Biochemist: The site on this HTH-type transcriptional regulator from Eubacteriales mixes hydrophobic side chains with hydroxyls, charges and exposed loop backbone. How can an antibody Fv cover the greasy parts while satisfying the polar ones?

The target is: MNNLKELRTERNLKQKDVALKVGITTSYYGMIESGTRVPSLAIAIKLSKCFGVSIEKIFLNTNTTRCCLKERS

The starting Fv is: VH: QVQLQQPGADLVRPGVSVKLSCKASGYGSTEYPINWVKQRPGQGLEWIGMISFELLVFRLSQKFKDKATLTVDKSSSTAYMQLSSPTSEDSAVYYCARVEGYETGWVYWGQGTLVTVSA VL: DIVLTQSPASLTVSLGQRATISCRASKSVDYDDYSSMEWYQQKPGQPPKLLIYRDSILQSGIPARFSGSGSRTDFTLTINPVEADDVATYYCQQVAQGPATFGGGTKLEIK

The two are predicted to dock like this:
Amino acid sequence: MNNLKELRTERNLKQKDVALKVGITTSYYGMIESGTRVPSLAIAIKLSKCFGVSIEKIFLNTNTTRCCLKERS
Amino acid sequence: QVQLQQPGADLVRPGVSVKLSCKASGYGSTEYPINWVKQRPGQGLEWIGMISFELLVFRLSQKFKDKATLTVDKSSSTAYMQLSSPTSEDSAVYYCARVEGYETGWVYWGQGTLVTVSA
Amino acid sequence: DIVLTQSPASLTVSLGQRATISCRASKSVDYDDYSSMEWYQQKPGQPPKLLIYRDSILQSGIPARFSGSGSRTDFTLTINPVEADDVATYYCQQVAQGPATFGGGTKLEIK
């Protein structure tokens, strides 16, 4: 599972607000957040900029990558 | 237009791991993740997981987390799925599929690889 | 996970008649303000072919006699009129909430 729901809700944003900022449809953003889709690199970069966090921090969970995390708050 | 190429068949002995391939070709062929789908003879479709060529990201269905391993080779535009410790229950056709664009369903499908696990 | 139950499991229809295939979700397939049910046709020996996405949008190249409708938990694929080429198994798939899940399929036969 990714961290998009947490990042979005912490900022009091609806899915449509994030979708607008990134330039995609609300349904596509929802698929990314819910985990039914993994975005292209171009969209992942826009999400990273939108939330101000790395792509790794957005998409890390126990079953999605084997990369070591170097950043901790 | 994207095309997904899969070998037609693979005969596998029980317990001997097998690695299935799905070669993507065409413009934008690695832009979106490859999904893997299982279909046993006479049965329905079952999502296994997906993997991105461009990101270090994959997802596996819970049922397959200890059975399947997904990898990609960007240089050859090929996605792979390895089945560990195959049994007769792993005998099936395995498809790879992906979207055409970010809002479509899975428009592009491979022809499927028939895996037969012999006794 | 959202479980999709298709009914009927098999359906026999005369040429020129209407076929209606139901897909019921164990919980609403919407996520905030959107839902996304997809429908696939599969003929023996072939991969599935996308018919409908986002509940009701007809995929390019699919005849207009296919239509999708529904919302939340109840979705329908309609084929009207049924033609000989429609002998196949039909699957619904929700892609609104992870993991994406398929229905069990509905086999269409023509009399």

Structural biologist: Every structure here, and every gain, loss or draw, is a computational estimate rather than a measurement. Numbering is sequential along each chain, and the parent is the best design so far.

Biochemist: Heavy-chain Glu54 hydrogen-bonds to the backbone of target Leu41, and heavy-chain Trp106 grazes target Arg37. Does E54H+W106D weaken the interaction?

Structural biologist: Yes, it is predicted to. No reliable pose emerges, so neither substitution can be singled out.

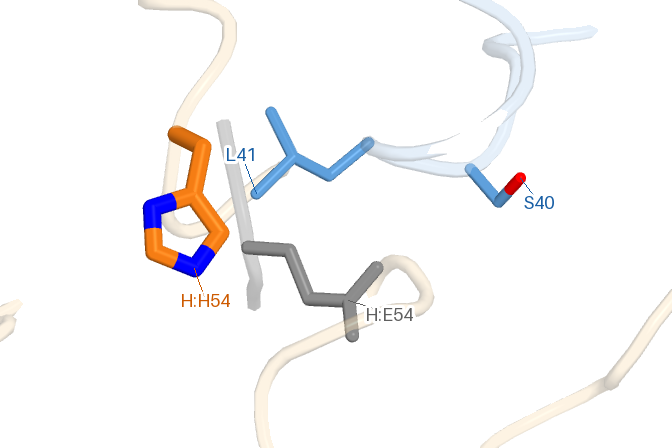
Heavy-chain E54H near target Ser40 and Leu41, with the old side chain gray, the new one orange and target residues blue. Dashes in these pictures mark polar contacts in a single prediction; a bond that most other predictions lack is treated as absent in the text.

Biochemist: Heavy-chain Leu55 rests on target Pro39, Leu41 and Ala44, while light-chain Ala96 makes a backbone hydrogen bond to target Ser34. Is binding preserved, improved or reduced by L55F+A96S?

Structural biologist: Reduced, in the prediction. The pose is uncertain, though phenylalanine might fit that hydrophobic patch less well.

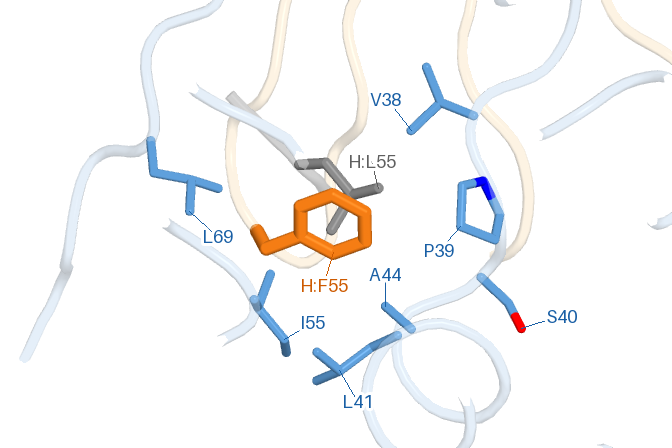
Heavy-chain L55F near target Pro39, Leu41 and Ala44.

Biochemist: Light-chain Tyr31 lies against target Gln15, Gly30 and Glu33, hydrogen-bonding to the last. Light-chain Gln97 brushes target Ser34 and Thr36. Is Y31D+Q97G a stronger binder?

Structural biologist: No, it is predicted to be weaker, with no dependable pose. Aspartate removes the ring and could repel target Glu33.

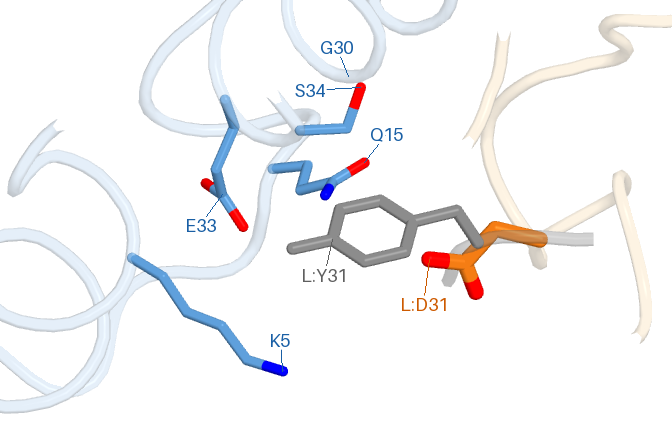
Light-chain Y31D near target Gln15, Gly30 and Glu33.

Biochemist: Heavy-chain Gly105 skims target Arg37, and light-chain Ala96 bonds to target Ser34. True or false: G105D+A96Y binds less well than the parent.

Structural biologist: True, as computed. Both add bulk, which may crowd the interface, but the pose is too doubtful to tell.

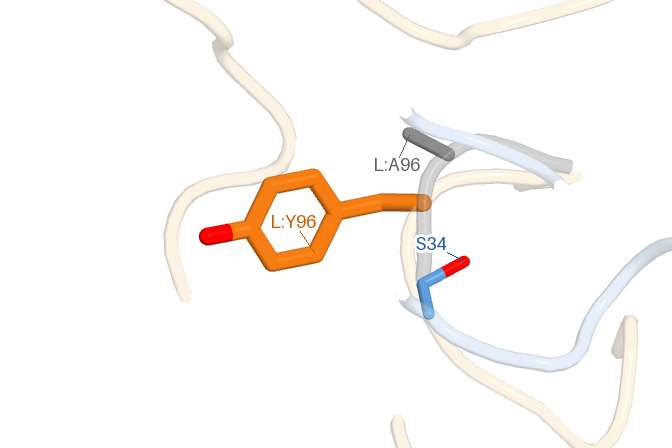
Light-chain A96Y near target Ser34.

Biochemist: Heavy-chain Glu31 and Ser52 lightly touch target Ser40 and Val38, respectively. Does E31D+S52D weaken the interaction?

Structural biologist: Yes, by prediction. There is no trustworthy pose, but a charge beside hydrophobic target Val38 could be costly.

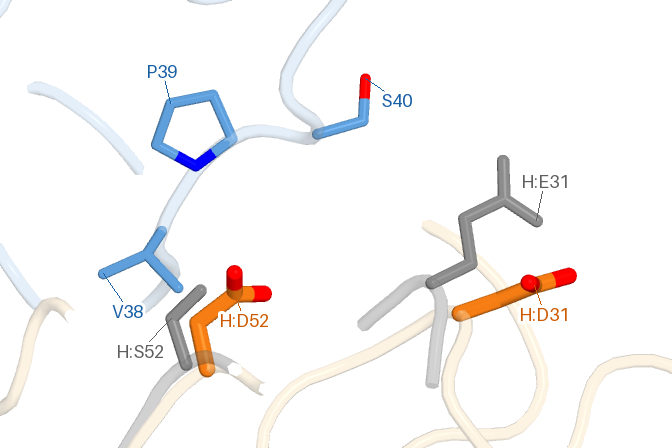
Heavy-chain E31D+S52D near target Val38, Pro39 and Ser40.

Biochemist: Light-chain Val95 hydrogen-bonds through its backbone to target Thr36. Does V95I preserve, improve or reduce binding?

Structural biologist: Predicted binding is preserved, so the parent stays. Isoleucine keeps that bond and packs against target Met31 and Thr36. Heavy-chain hydrogen bonds to target Leu41 and Ser27 disappear, perhaps offsetting the gains.

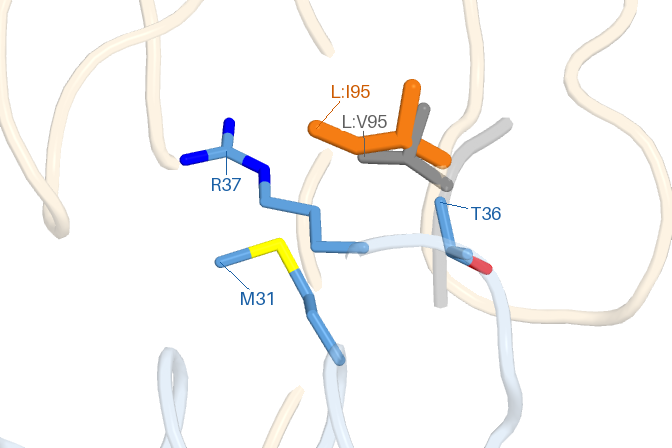
Light-chain V95I near target Met31, Thr36 and Arg37.

Biochemist: Heavy-chain Tyr102 leans on target Tyr28, and light-chain Ala100 just reaches target Thr36. Is Y102R+A100F a stronger binder?

Structural biologist: Yes, it is predicted to be stronger and becomes the parent. In a shifted pose, the arginine still meets target Tyr28 and adds a backbone hydrogen bond to target Arg37. The phenylalanine covers target Thr36, and heavy-chain Glu103 settles against target Tyr28 and Met31. Fuller packing may explain the gain, but the substitutions cannot be credited separately.

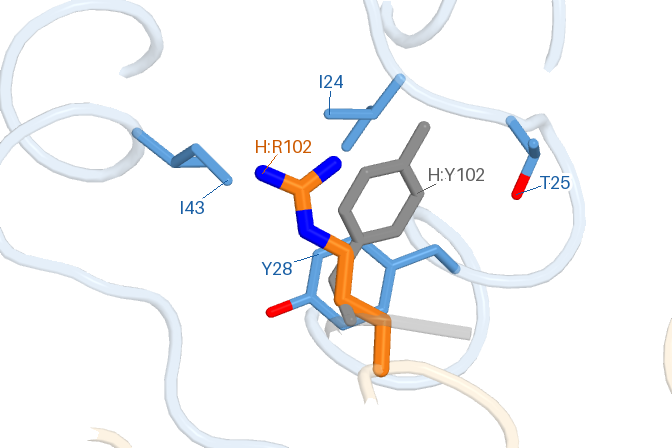
Heavy-chain Y102R near target Ile24, Tyr28 and Ile43.

Biochemist: Heavy-chain Arg102 contacts target Tyr28, and both it and heavy-chain Thr104 make backbone hydrogen bonds to target Arg37. True or false: R102E+T104P binds less well.

Structural biologist: True, in the model. The glutamate retains arginine's contacts, but proline loses threonine's bond. The pose moves and heavy-chain Glu103 lets go of target Thr25 and Ser27, possibly because proline constrains the loop.

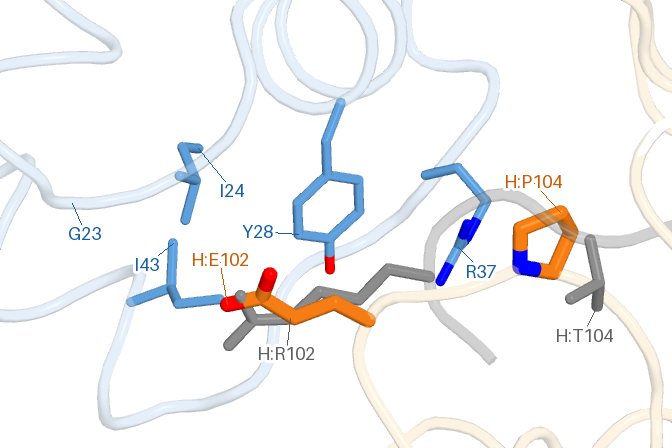
Heavy-chain R102E+T104P near target Tyr28 and Arg37.

Biochemist: Beside that same Arg102, heavy-chain Glu103 hydrogen-bonds to target Thr25 and Ser27 and packs against Tyr28 and Met31. Does R102E+E103D weaken the interaction?

Structural biologist: Yes, predicted binding falls. The pose shifts, and the new glutamate bonds to target Tyr28 and Ser40 instead of Arg37. Aspartate keeps only the Tyr28 contact, probably being too short for the two hydroxyls.

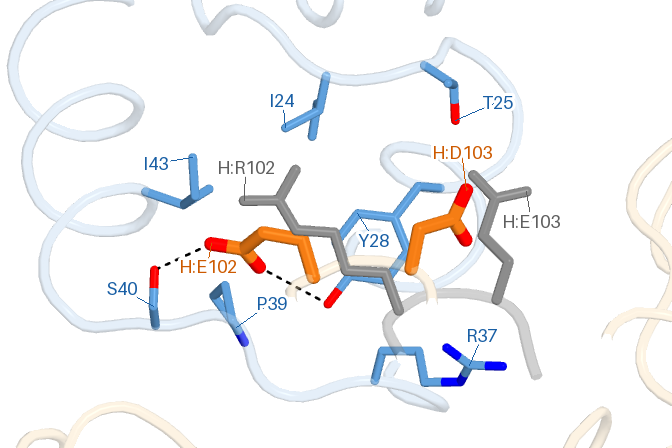
Heavy-chain R102E+E103D near target Thr25, Tyr28 and Ser40.

Biochemist: Neither heavy-chain Leu56 nor light-chain Asp33 consistently touches the target. Is binding preserved, improved or reduced by L56G+D33E?

Structural biologist: Improved, by prediction, and both carry forward. The glutamate reaches target Thr26, while glycine only grazes target Arg72. Extra reach may help, though these small changes explain the gain only partly.

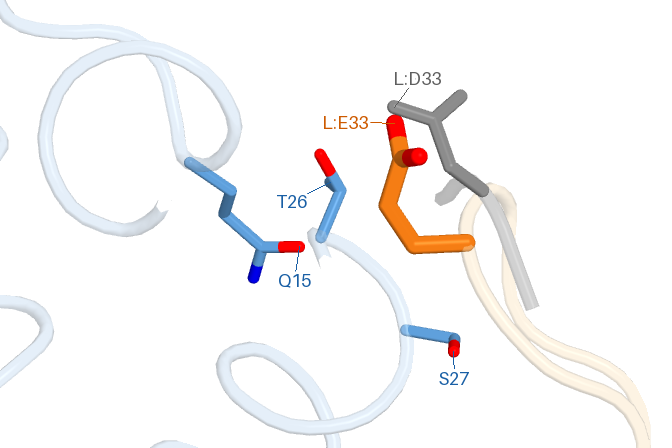
Light-chain D33E near target Gln15, Thr26 and Ser27.

Biochemist: Heavy-chain Gly56 now skims target Arg72, and heavy-chain Arg102 holds target Tyr28 and Arg37. Is G56I+R102K a stronger binder?

Structural biologist: No, it is predicted to be much weaker. Lysine keeps arginine's contacts, and isoleucine adds packing and a backbone hydrogen bond to target Cys68. The pose shifts and light-chain Tyr34 leaves target Ser27, but the contacts hardly explain so large a drop.

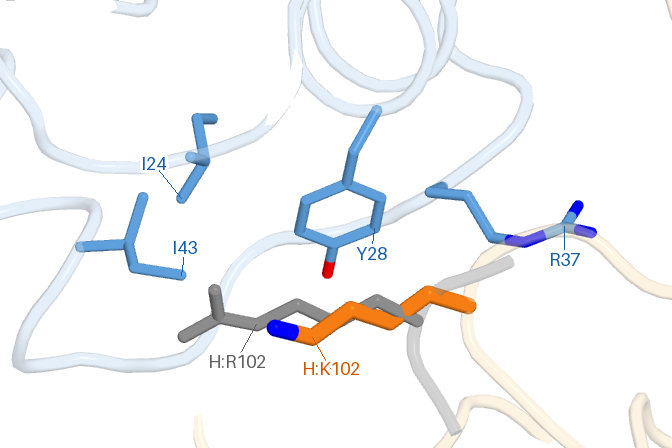
Heavy-chain R102K near target Tyr28 and Arg37.

Biochemist: Heavy-chain Val57 sits against target Val38. True or false: V57A binds less well than the parent.

Structural biologist: True, as modelled. Alanine only brushes target Val38 and Leu60. This lone substitution suggests that valine's two methyl groups supply useful hydrophobic packing.

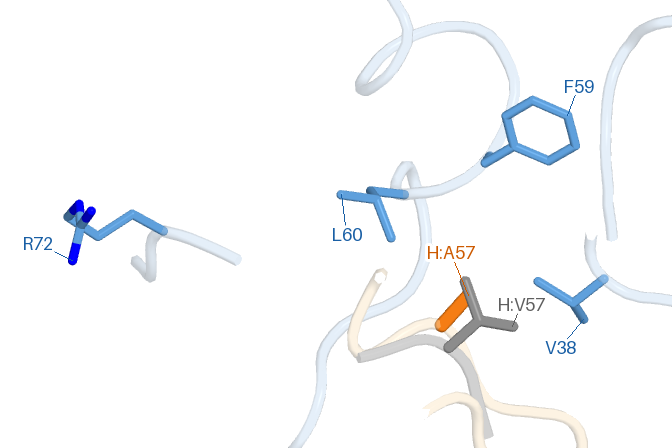
Heavy-chain V57A near target Val38 and Leu60.

Biochemist: Heavy-chain Glu103 engages target Thr25, Ser27, Tyr28 and Met31, and light-chain Glu33 touches target Thr26. Does E103D+E33D weaken the interaction?

Structural biologist: Yes, it is expected to. Neither aspartate keeps a steady contact, and the shifted heavy-chain loop loses two backbone bonds to target Arg37. Charge is unchanged, so length probably matters.

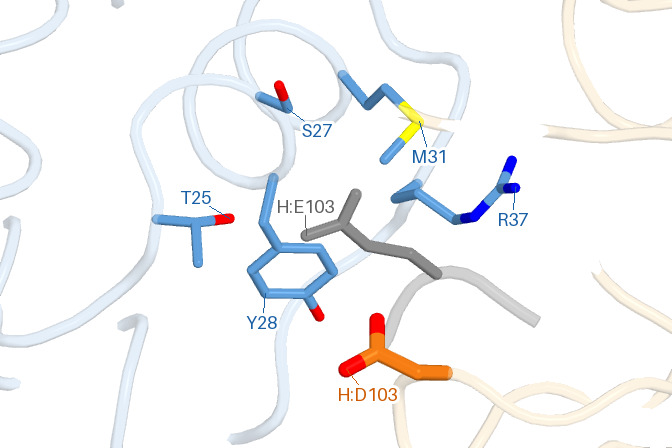
Heavy-chain E103D near target Thr25, Ser27, Tyr28 and Met31.

Biochemist: Heavy-chain Val99 grazes target Arg37, and light-chain Glu33 rests on target Thr26. Does V99W+E33L preserve, improve or reduce binding?

Structural biologist: Predicted binding is sharply reduced, with no credible pose. Tryptophan may crowd the arginine, or leucine may suit its polar surroundings poorly.

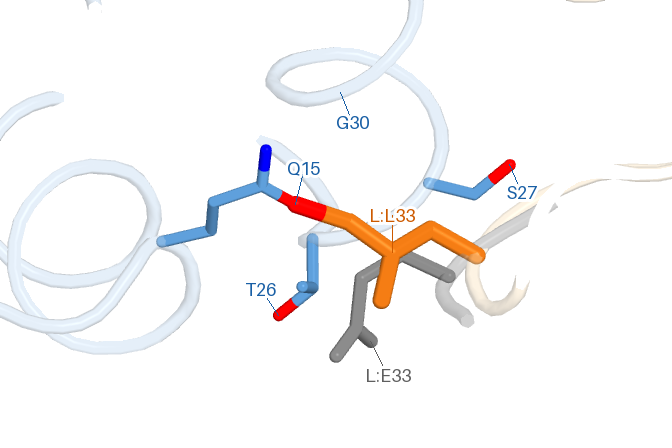
Light-chain E33L near target Gln15, Thr26 and Ser27.

Biochemist: In this parent, heavy-chain Leu55 covers target Pro39, Leu41 and Ala44, while light-chain Ala96 skims target Ser34 and Thr36. Is L55F+A96S a stronger binder here?

Structural biologist: No, far weaker by prediction. Serine's contacts match alanine's. Phenylalanine reaches target Val38 and Ile55 but leaves Pro39, and heavy-chain Glu54 loses its bond to target Leu41. The ring may displace its neighbour, though the pair is never separated.

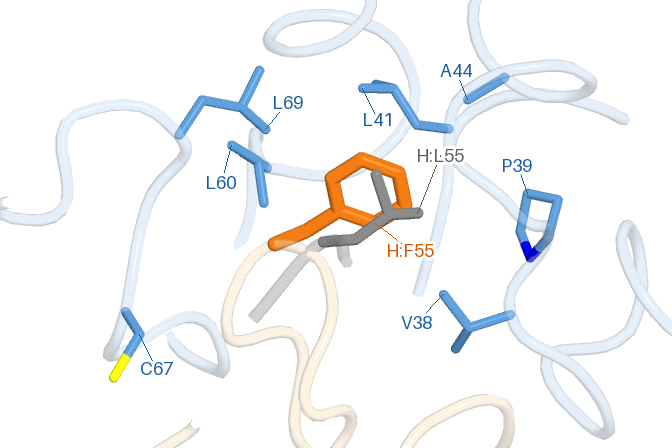
Heavy-chain L55F near target Val38, Pro39, Leu41 and Ala44.

Biochemist: Heavy-chain Phe58 lies against target Lys70, and heavy-chain Glu103 bonds to target Thr25 and Ser27. True or false: F58W+E103D binds less well.

Structural biologist: True, and the predicted loss is large. No pose is reliable. Aspartate's short reach is again a suspect, but tryptophan may contribute.

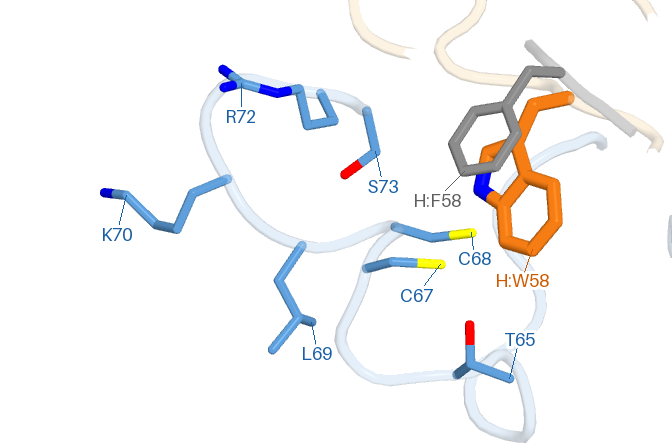
Heavy-chain F58W near target Leu69 and Lys70.

Biochemist: Heavy-chain Pro33 packs against target Val38. Does P33E weaken the interaction?

Structural biologist: No, the predicted interaction tightens, making this the parent. Glutamate keeps the Val38 contact and forms a salt bridge with target Arg37, the likely source of the gain. That arginine also trades a backbone bond with heavy-chain Thr104 for one with Gly101, and heavy-chain Val99 closes against it.

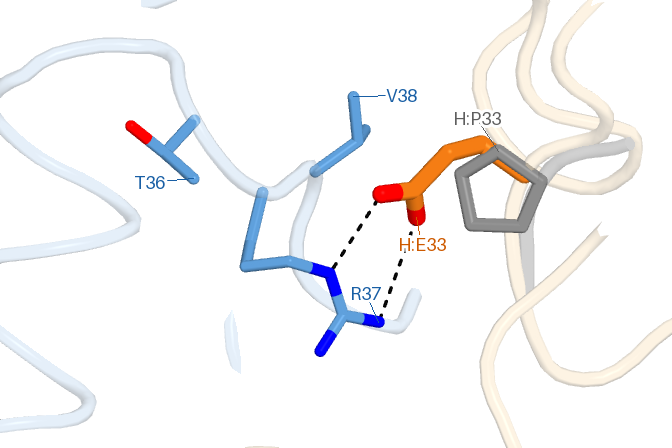
Heavy-chain P33E near target Thr36, Arg37 and Val38.

Biochemist: Given that contact between heavy-chain Val99 and target Arg37, is binding preserved, improved or reduced by V99I?

Structural biologist: Reduced, as computed. Isoleucine still touches the arginine, but the heavy-chain Glu33 salt bridge and Gly101 bond vanish, while the Thr104 bond returns. One extra carbon apparently nudges the arginine away from its charged partner.

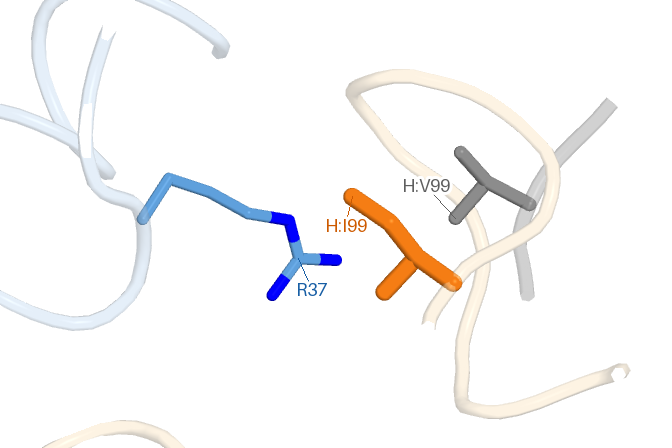
Heavy-chain V99I beside target Arg37.

Biochemist: Which design comes out best?

Structural biologist: The one with heavy-chain P33E+L56G+Y102R and light-chain D33E+A100F. It is predicted to bind far better than the start, with a confidently modelled interface.

Its sequence is: VH: QVQLQQPGADLVRPGVSVKLSCKASGYGSTEYEINWVKQRPGQGLEWIGMISFELGVFRLSQKFKDKATLTVDKSSSTAYMQLSSPTSEDSAVYYCARVEGRETGWVYWGQGTLVTVSA VL: DIVLTQSPASLTVSLGQRATISCRASKSVDYDEYSSMEWYQQKPGQPPKLLIYRDSILQSGIPARFSGSGSRTDFTLTINPVEADDVATYYCQQVAQGPFTFGGGTKLEIK

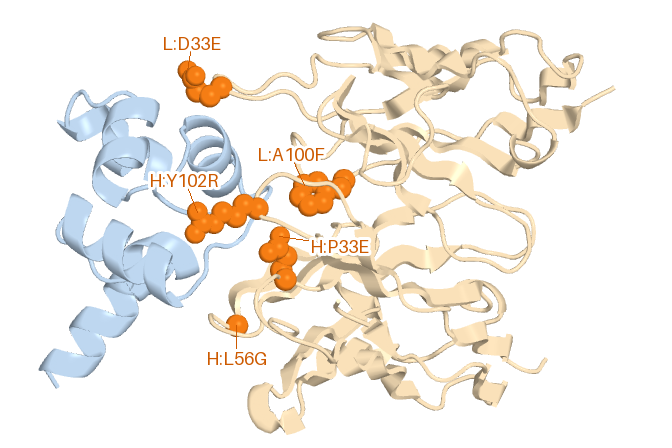
The final complex, with the target pale blue, the binder pale orange and side chains that differ from the start as orange spheres.

Biochemist: So what does this target want?

Structural biologist: The predictions favor surrounding target Arg37 with glutamate at heavy-chain 33, a compact valine at 99, and backbone hydrogen bonds from 101 and 102. The hydrophobic patch of target Val38, Pro39, Leu41 and Ala44 suits heavy-chain Val57 and Leu55, with Glu54 bonding to the backbone alongside.

Around target Thr25 to Met31, they favor long side chains: heavy-chain Arg102 and Glu103, and light-chain Glu33. Light-chain Tyr31 and Tyr34 cover the helix around target Gly30, while light-chain Phe100 and Val95 meet target Thr36, with isoleucine tolerated at 95.

Avoid trimming heavy-chain Val57 or enlarging Val99. Shortening heavy-chain Glu103, replacing Arg102 or putting a ring at heavy-chain 55 also looks unfavorable, although that evidence comes only from paired substitutions.